The starting design is a 94-residue minibinder that lays its first two helices, and the loop between them, against ferredoxin, a small iron-sulfur electron carrier.

Target sequence: MTYIIAEPCVGTCDTACVEVCPVDCIHGPEDKSGAGAEAKADGFDPDGKQLYIDPEECIDCGACEPECPVEAIFEESEVPEEWSKYTKINYEWFGQEFPG

Starting binder sequence: SRRRRILRSFDDVIEALEEGRMSERALERFARKVRSYPAVVRDDVLMELLRRIMAAFERVKRMPPAERRRALRDYFRTNRSFVALYERARRRLQ

Co-folded model of the target and the binder:
């Protein structure tokens, strides 16, 4: 089980979730090997971009969810139907096979 | 505070270890994150707590998964020095 970052993150890329993740499994928007550090840089343009949670490394603790100022983060089983495509988007960003 | 957030992370990591939801790689990432905060590195109680969690995992990591979970749960819940250390960490933040 993992958490999924959905549509409200697109164009925002607030990094509060990165700060609280105990295992640093939140990445993006560009460097798959980074820990979301790009979005913190001066001059970062969030337009069309989002952060991603690595499903393989996530420990399902939920610490990131209440920290997101735009409420973009959901437990995988609780992702709203209107944003269901973001489950696939999060898995495929890491090259992982999504369950649905 | 930063210390309070880190202590909550210890809660989450211990739970994940007890339930088999945490890989060795994820635990190493946690240790790196804890060490990245100067105020936390200066906190000898939190750093000893980290050391004991890492050592406990190292002792059991080659056991079958179910046995490893039982051993970690027993250690985290019943080892007197570990429990006392963890309670000390909580009291320092209250």
């Amino acid at each position: 089980m993992t958490y999924i970052i959905a549509e409200p993150c697109v164009g925002t890329c607030d990094t509060a979730c990165v700060e609280v993740c105990p295992v640093d499994c939140i990445h993006g928007p560009e460097d798959k090997s980074g820990a979301g550090a790009e979005a913190k840089a001066d001059g970062f343009d969030p337009d069309g971009k989002q952060l991603y949670i690595d499903p393989e490394e996530c420990i399902d603790c939920g610490a990131c969810e209440p920290e997101c100022p735009v409420e973009a983060i959901f437990e995988e089983s609780e992702v709203p139907e209107e944003w269901s495509k973001y489950t696939k988007i999060n898995y495929e960003w890491f090259g992982q096979e999504f369950p649905g | 505070s930063r210390r309070r957030r880190i202590l909550r992370s210890f809660d989450d990591v211990i739970e994940a270890l007890e339930e088999g939801r945490m890989s060795e790689r994820a635990l190493e990432r946690f240790a790196r994150k804890v060490r990245s905060y100067p105020a936390v590195v200066r906190d000898d109680v939190l750093m000893e707590l980290l050391r004991r969690i890492m050592a406990a995992f190292e002792r059991v990591k080659r056991m079958p998964p179910a046995e490893r979970r039982r051993a970690l749960r027993d250690y985290f819940r019943t080892n007197r020095s570990f429990v006392a250390l963890y309670e000390r960490a909580r009291r320092r933040l209250q």

All structures and binding outcomes described here are computed, and none is measured.

The site consists mostly of target loops, where nonpolar residues sit among acidic ones. From the binder's first helix, D12 rests against target C61 and A16 against target I59, which also meets R21 and M22 of the binder's loop. Along the second helix, R25 pairs with target E57, A26 and R29 lie against target V23, F30 touches target P22, and K33 reaches target D24 and the nearby backbone. All edits are to the binder.

## Design 1: positions 9 and 33

The edits are S to A at position 9 and K to L at position 33. S9 only grazes target P22. K33 hydrogen-bonds to the backbone of target V18, E19 and C21, lies against C21, P22 and D24, and forms a salt bridge with D24. The design ranks far worse than the start, which remains the running best. It has no reliable modelled placement. Leucine's lack of charge and hydrogen-bond donors is a likely cause, though the two edits are not separated.

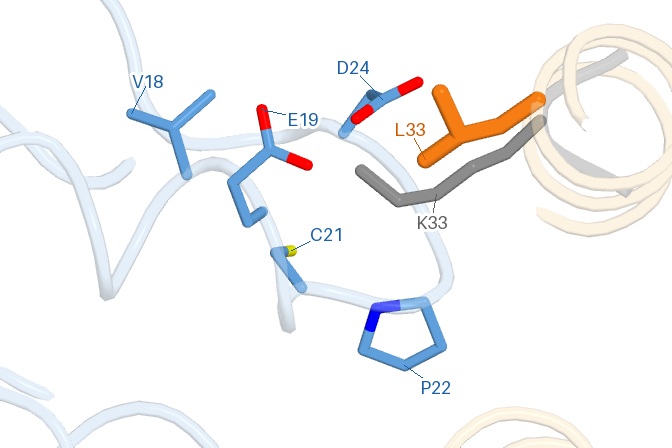
K to L at position 33, overlaid on the earlier pose, with the old side chain gray, the new one orange, and target V18, E19, C21, P22 and D24 blue. The close-ups each come from a single predicted structure, whose polar contacts are dashed; the discussion ignores those that don't recur across predictions.

## Design 2: position 25

R to E at position 25 reverses the charge of a second-helix residue that touches target E57 and forms a salt bridge with it. The result is a poorer predicted binder and is set aside. E25 now puts a negative charge beside E57, and the repulsion probably outweighs a new contact between binder R21 and target D60.

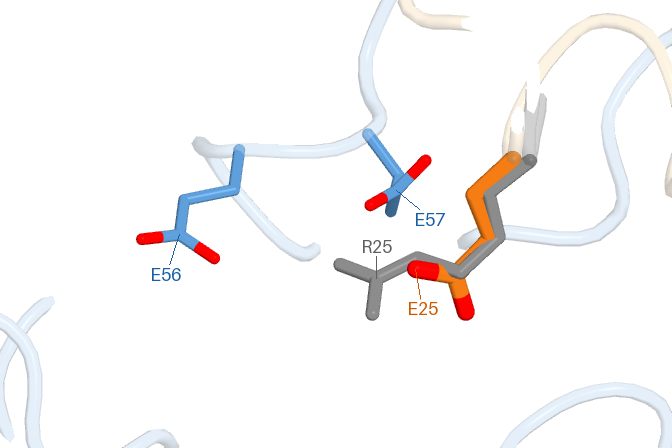
R to E at position 25, beside target E56 and E57.

## Design 3: position 25

R to H at position 25 replaces the same partner of target E57 with a shorter, mostly neutral ring. The design ranks about level with the running best, so R25 stays. H25 touches E57 and hydrogen-bonds to it, while binder K33 loses its bond to the target E19 backbone. A hydrogen bond appears able to stand in for this salt bridge.

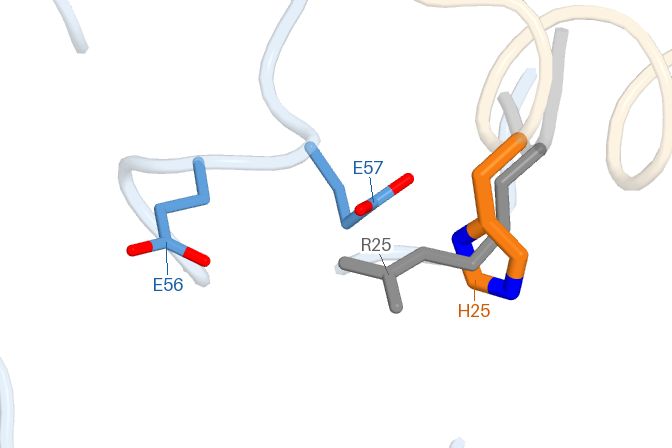
R to H at position 25, beside target E56 and E57.

## Design 4: position 33

K to W at position 33 puts a large aromatic group where lysine meets target D24 and the backbone of V18, E19 and C21. The design scores far below the running best and is dropped. No dependable bound arrangement emerges. Tryptophan is uncharged and rigid, and probably cannot reproduce the polar contacts of lysine's compact tip.

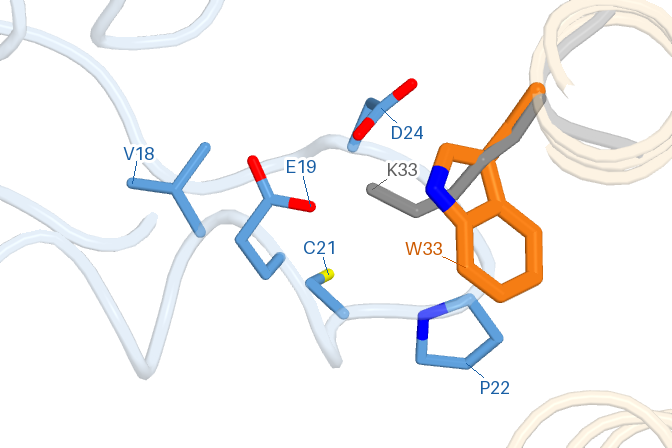
K to W at position 33, overlaid on the earlier pose near target V18, E19, C21, P22 and D24.

## Design 5: positions 12 and 29

This design combines D to Y at position 12 with R to N at position 29. D12 touches target C61, while R29 lies against target V23 and hydrogen-bonds to the D24 backbone. The modelled interface improves, and both edits enter the running best.

Y12 spreads across target P22, C61 and A63, a largely nonpolar patch that plausibly suits a ring better than a carboxylate. N29 keeps the contact with V23 and hydrogen-bonds to its backbone and to target E57. Binder S9 also settles against P22. Either edit, or both, could account for the gain.

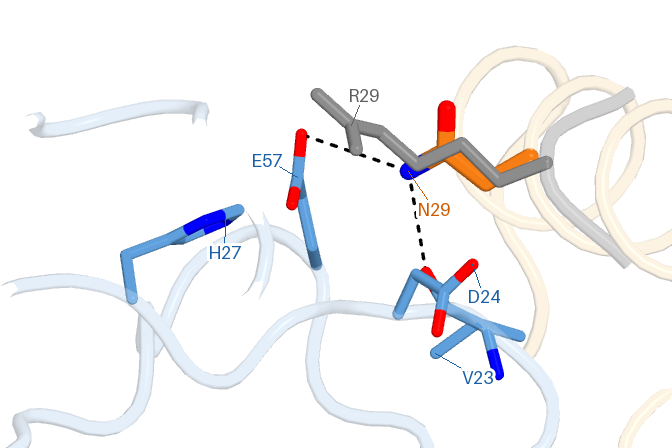
R to N at position 29, with target V23, D24, H27 and E57.

## Design 6: positions 12 and 33

The edits are Y to E at position 12 and K to E at position 33. Y12 covers target P22, C61 and A63. In the running best, K33 bonds to the target backbone at V18 and C21 and pairs with D24. This is a far poorer predicted binder, and neither edit is kept. Its position on the target is uncertain. One acid would face a nonpolar patch and the other the acidic D24, so both are suspect.

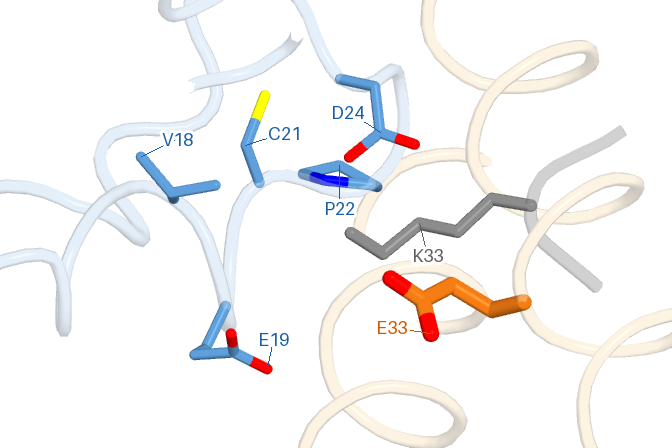
K to E at position 33, superposed on the earlier pose with target V18, E19, C21, P22 and D24.

## Design 7: positions 21 and 33

R to E at position 21 accompanies K to Q at position 33. From the binder's loop, R21 hydrogen-bonds to the backbone of target I59, while K33 holds target D24 and the nearby backbone. The design ranks far worse, leaving the running best unchanged. The prediction finds no convincing way to seat it. Losing two positive charges and adding a negative one probably suits this acidic surface poorly.

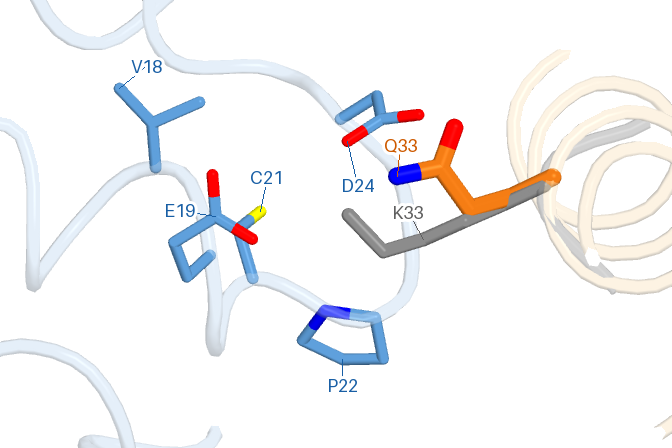
K to Q at position 33, superposed on the earlier pose with target V18, E19, C21, P22 and D24.

## Design 8: positions 12 and 33

Here the edits are Y to R at position 12 and K to R at position 33, replacing the ring over target P22, C61 and A63 and the partner of target D24. The design scores far below the running best and is discarded. No trustworthy complex is predicted. Arginine keeps the charge at 33, but its broad, flat tip may fit the backbone poorly. A charge on the nonpolar patch at 12 could equally be responsible.

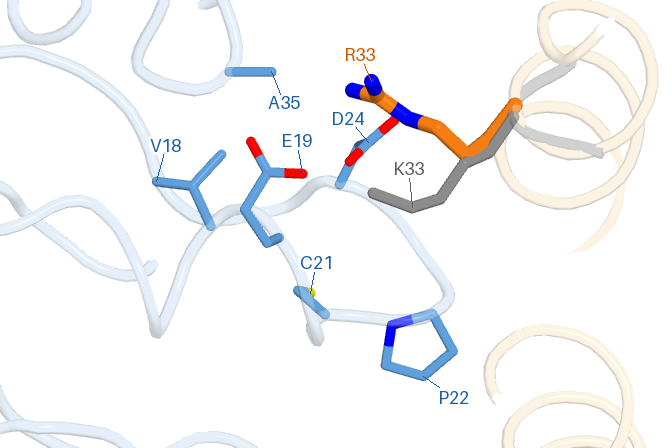
K to R at position 33, overlaid on the earlier pose near target V18, E19, C21, P22, D24 and A35.

## Design 9: positions 30 and 33

F to Y at position 30 and K to T at position 33 alter neighbouring turns of the second helix. Both old residues touch target P22, and K33 also bridges to D24. The modelled interface deteriorates sharply, and the running best stands. The new contacts cannot be read reliably. Threonine is neutral and probably too short to reach lysine's partners, while the effect of the added hydroxyl at 30 is unknown.

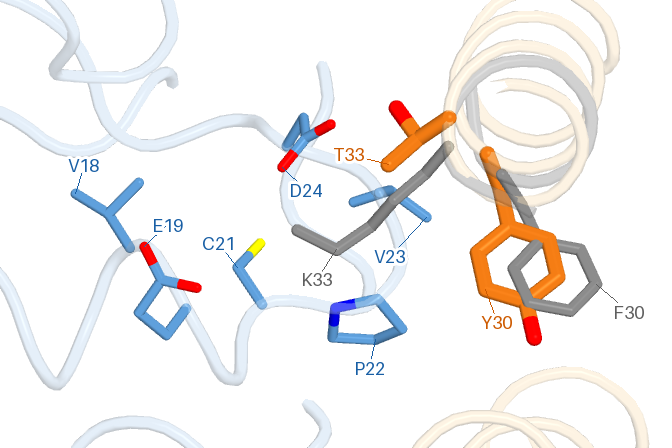
K to T at position 33 and F to Y at position 30, overlaid on the earlier pose near target V18, E19 and C21 through D24.

## Design 10: positions 29 and 33

N to R at position 29 restores the starting residue, alongside K to Q at position 33. N29 hydrogen-bonds to target E57 and the V23 backbone, and K33 to the V18 and C21 backbone. The design ranks far worse and is not carried forward. Its binding mode is unresolved. An arginine one turn away apparently cannot make up for the missing lysine.

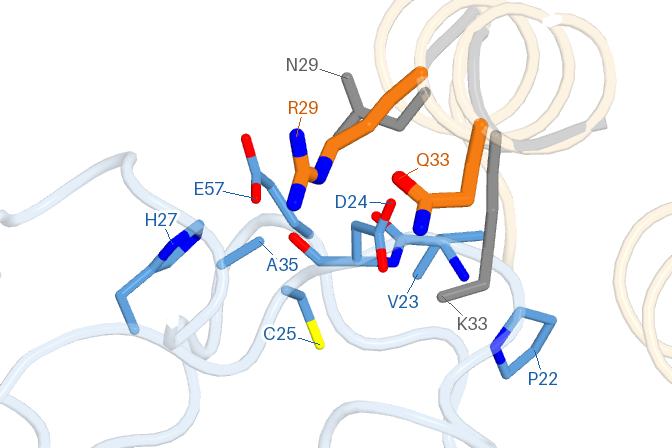
K to Q at position 33 and N to R at position 29, overlaid on the earlier pose near target P22, V23, D24 and E57.

## Design 11: position 12

Y to L at position 12 puts a smaller, wholly nonpolar side chain where tyrosine covers target P22, C61 and A63. The design is a better predicted binder and becomes the running best. L12 keeps P22 and C61 but gives up A63, and binder F30 loses its contact with P22. These losses do not explain the gain. Leucine may simply fit the patch more comfortably, and it generally favors helices.

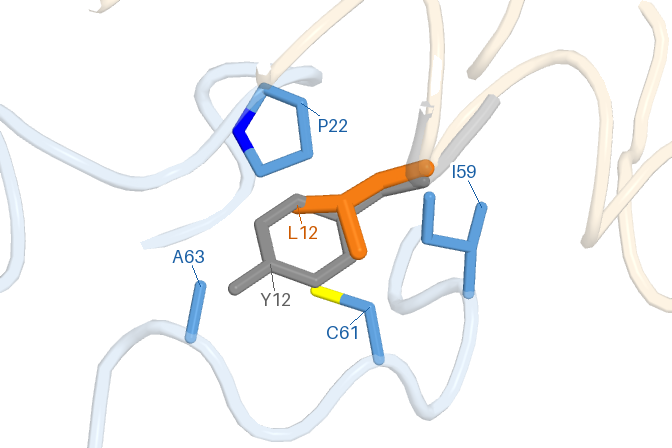
Y to L at position 12, with target P22, I59, C61 and A63.

## Design 12: position 16

A to R at position 16 swaps a methyl group resting on target I59 for a long, charged side chain. The design scores far below the running best, so A16 stays. The binder can no longer be placed with confidence. The first helix probably passes too close to I59 to leave room for arginine, however attractive a positive charge looks against an acidic target.

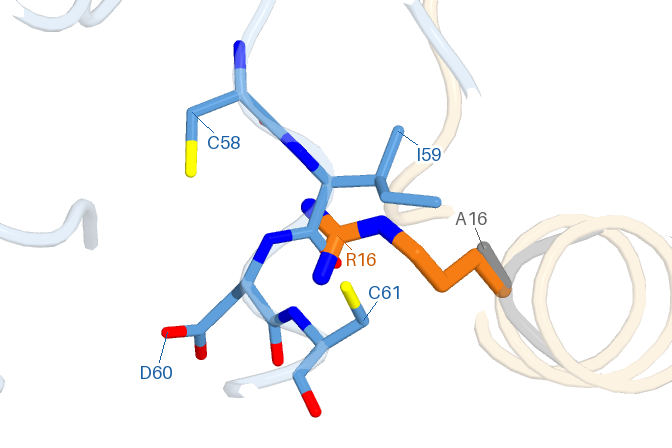
A to R at position 16, superposed on the earlier pose with target C58, I59, D60 and C61.

## Design 13: positions 23 and 33

S to R at position 23 comes with K to H at position 33. S23, in the binder's loop, just brushes target E56. K33 at this stage bonds to the target C21 backbone, touches P22 and D24, and keeps its salt bridge. The pair gives a far poorer predicted binder and is dropped. No clear docking emerges. Histidine probably lacks the reach and steady charge of lysine, although added bulk at 23 may contribute.

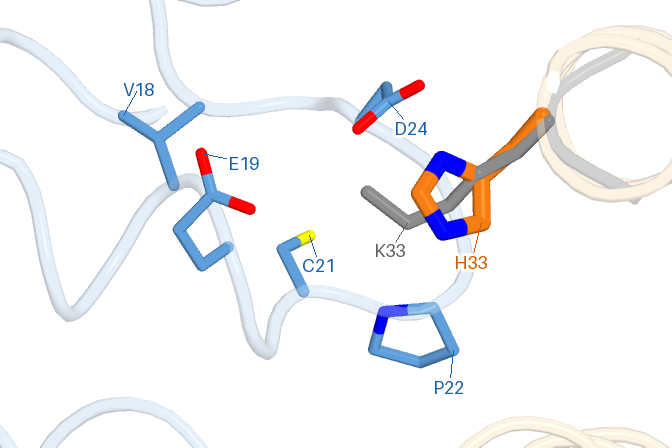
K to H at position 33, overlaid on the earlier pose near target V18, E19, C21, P22 and D24.

## Design 14: position 5

R to V at position 5 changes a first-helix residue in only glancing contact with target E19. The design scores about the same as the running best, which keeps R5. V5 skims target E19 and V20, and binder A26 loses a contact with target E57. This position seems too peripheral for its charge to matter much.

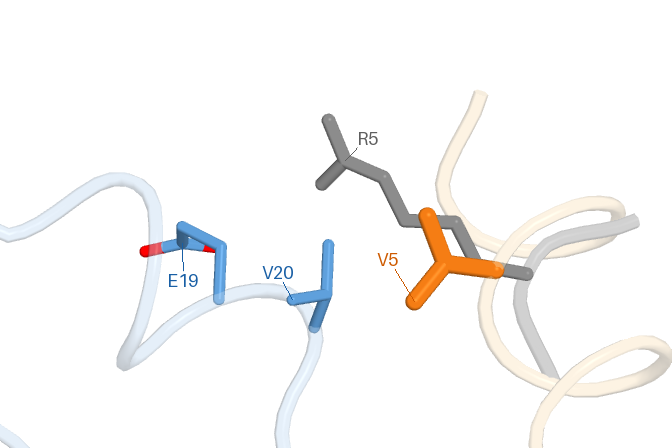
R to V at position 5, near target E19 and V20.

## Design 15: positions 12 and 21

The edits are L to S at position 12 and R to Y at position 21. L12 sits against target P22 and C61, and R21 hydrogen-bonds to the backbone of target I59 and D60. The design ranks far worse, and both edits are rejected. The modelled complex is too uncertain to interpret. Serine would cover less of the nonpolar patch, and tyrosine may not replace arginine's backbone bonds, but their shares of the loss are unknown.

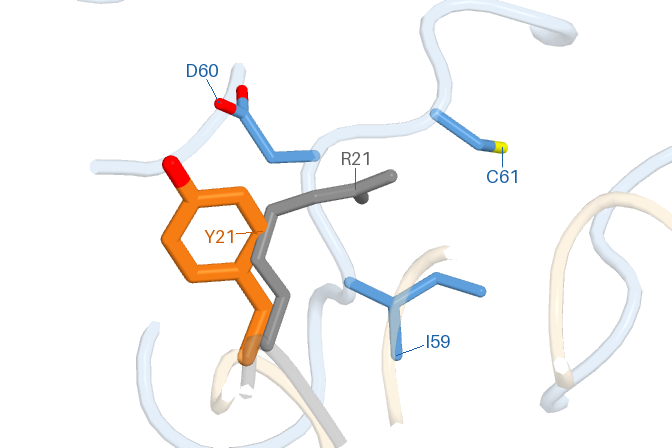
R to Y at position 21, with target I59, D60 and C61.

## Design 16: position 33

K to Q at position 33 is now made alone, replacing the residue that bonds to the target C21 backbone and pairs with D24. The modelled interface deteriorates severely, and lysine stays. The binder finds no reliable seat on the target. Glutamine can donate hydrogen bonds, so the site appears to need lysine's charge, reach or both. This edit could also have been enough to cause the losses in designs 7 and 10.

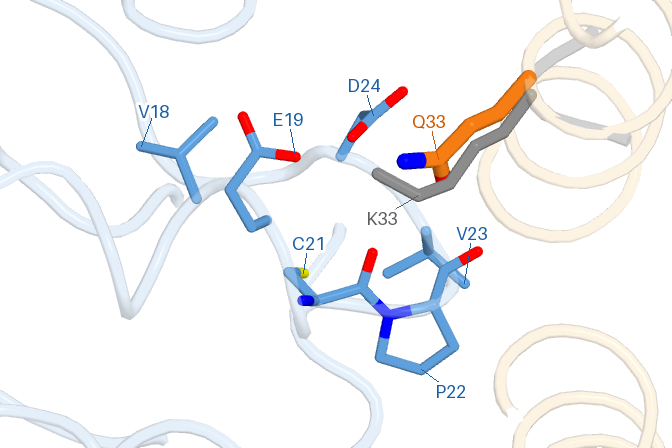
K to Q at position 33, superposed on the earlier pose with target V18, E19 and C21 through D24.

## Design 17: position 34

V to L at position 34 enlarges a second-helix residue that has no lasting contact with the target. The design scores above the running best and replaces it. L34 makes no consistent target contact either, but its neighbour K33 gains a hydrogen bond to the backbone of target E19. The benefit is probably indirect: leucine suits a helix better than the beta-branched valine and may help position K33.

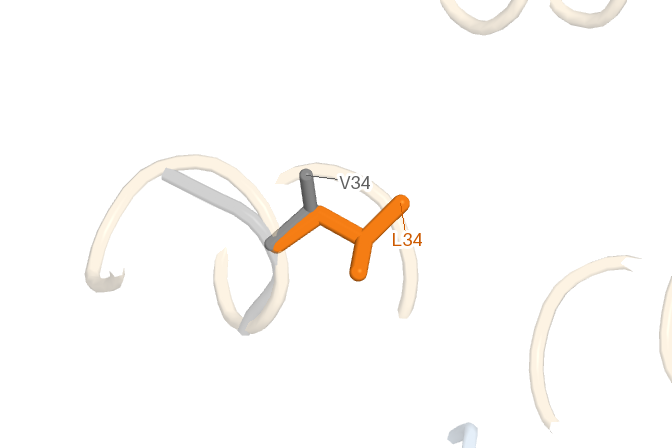
V to L at position 34, with no target residue close enough to be drawn.

## The overall best and what the target wants

Design 17 is the overall best and a far better predicted binder than the start. It carries D to L at position 12, R to N at position 29 and V to L at position 34, and its interface is modelled with confidence.

Final binder sequence: SRRRRILRSFDLVIEALEEGRMSERALENFARKLRSYPAVVRDDVLMELLRRIMAAFERVKRMPPAERRRALRDYFRTNRSFVALYERARRRLQ

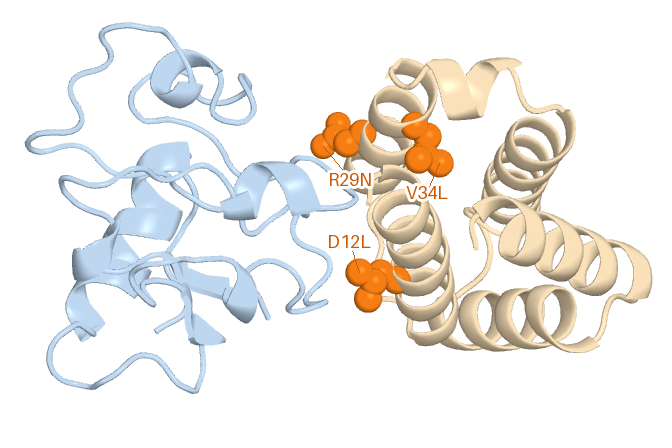
The whole final complex, with the target pale blue, the binder pale orange and the side chains that differ from the start as orange spheres.

Above all, the predictions favor lysine at binder position 33, where it bonds to the backbone of target V18, E19 and C21 and forms a salt bridge with D24. Every design lacking it ranks far worse, though only tryptophan and glutamine are tested alone. Leucine is preferred to valine next door at 34.

On the first helix, they favor nonpolar side chains of fitting size: leucine at 12 against target P22 and C61, and a small residue at 16 against target I59, which binder M22 also touches. Polar contacts surround these. Binder R21 bonds to the target backbone at I59 and D60, S23 to that of E56, and N29 to the V23 backbone and E57, although none of these binder residues is edited in isolation. Position 25 accepts arginine or histidine opposite target E57, and position 5 tolerates valine.

The predictions argue against replacing K33, putting an acid at 25 or crowding position 16, and less certainly against charged or small polar residues at 12. On this acidic target, positive charge appears to help where the side chain has both room and a specific partner.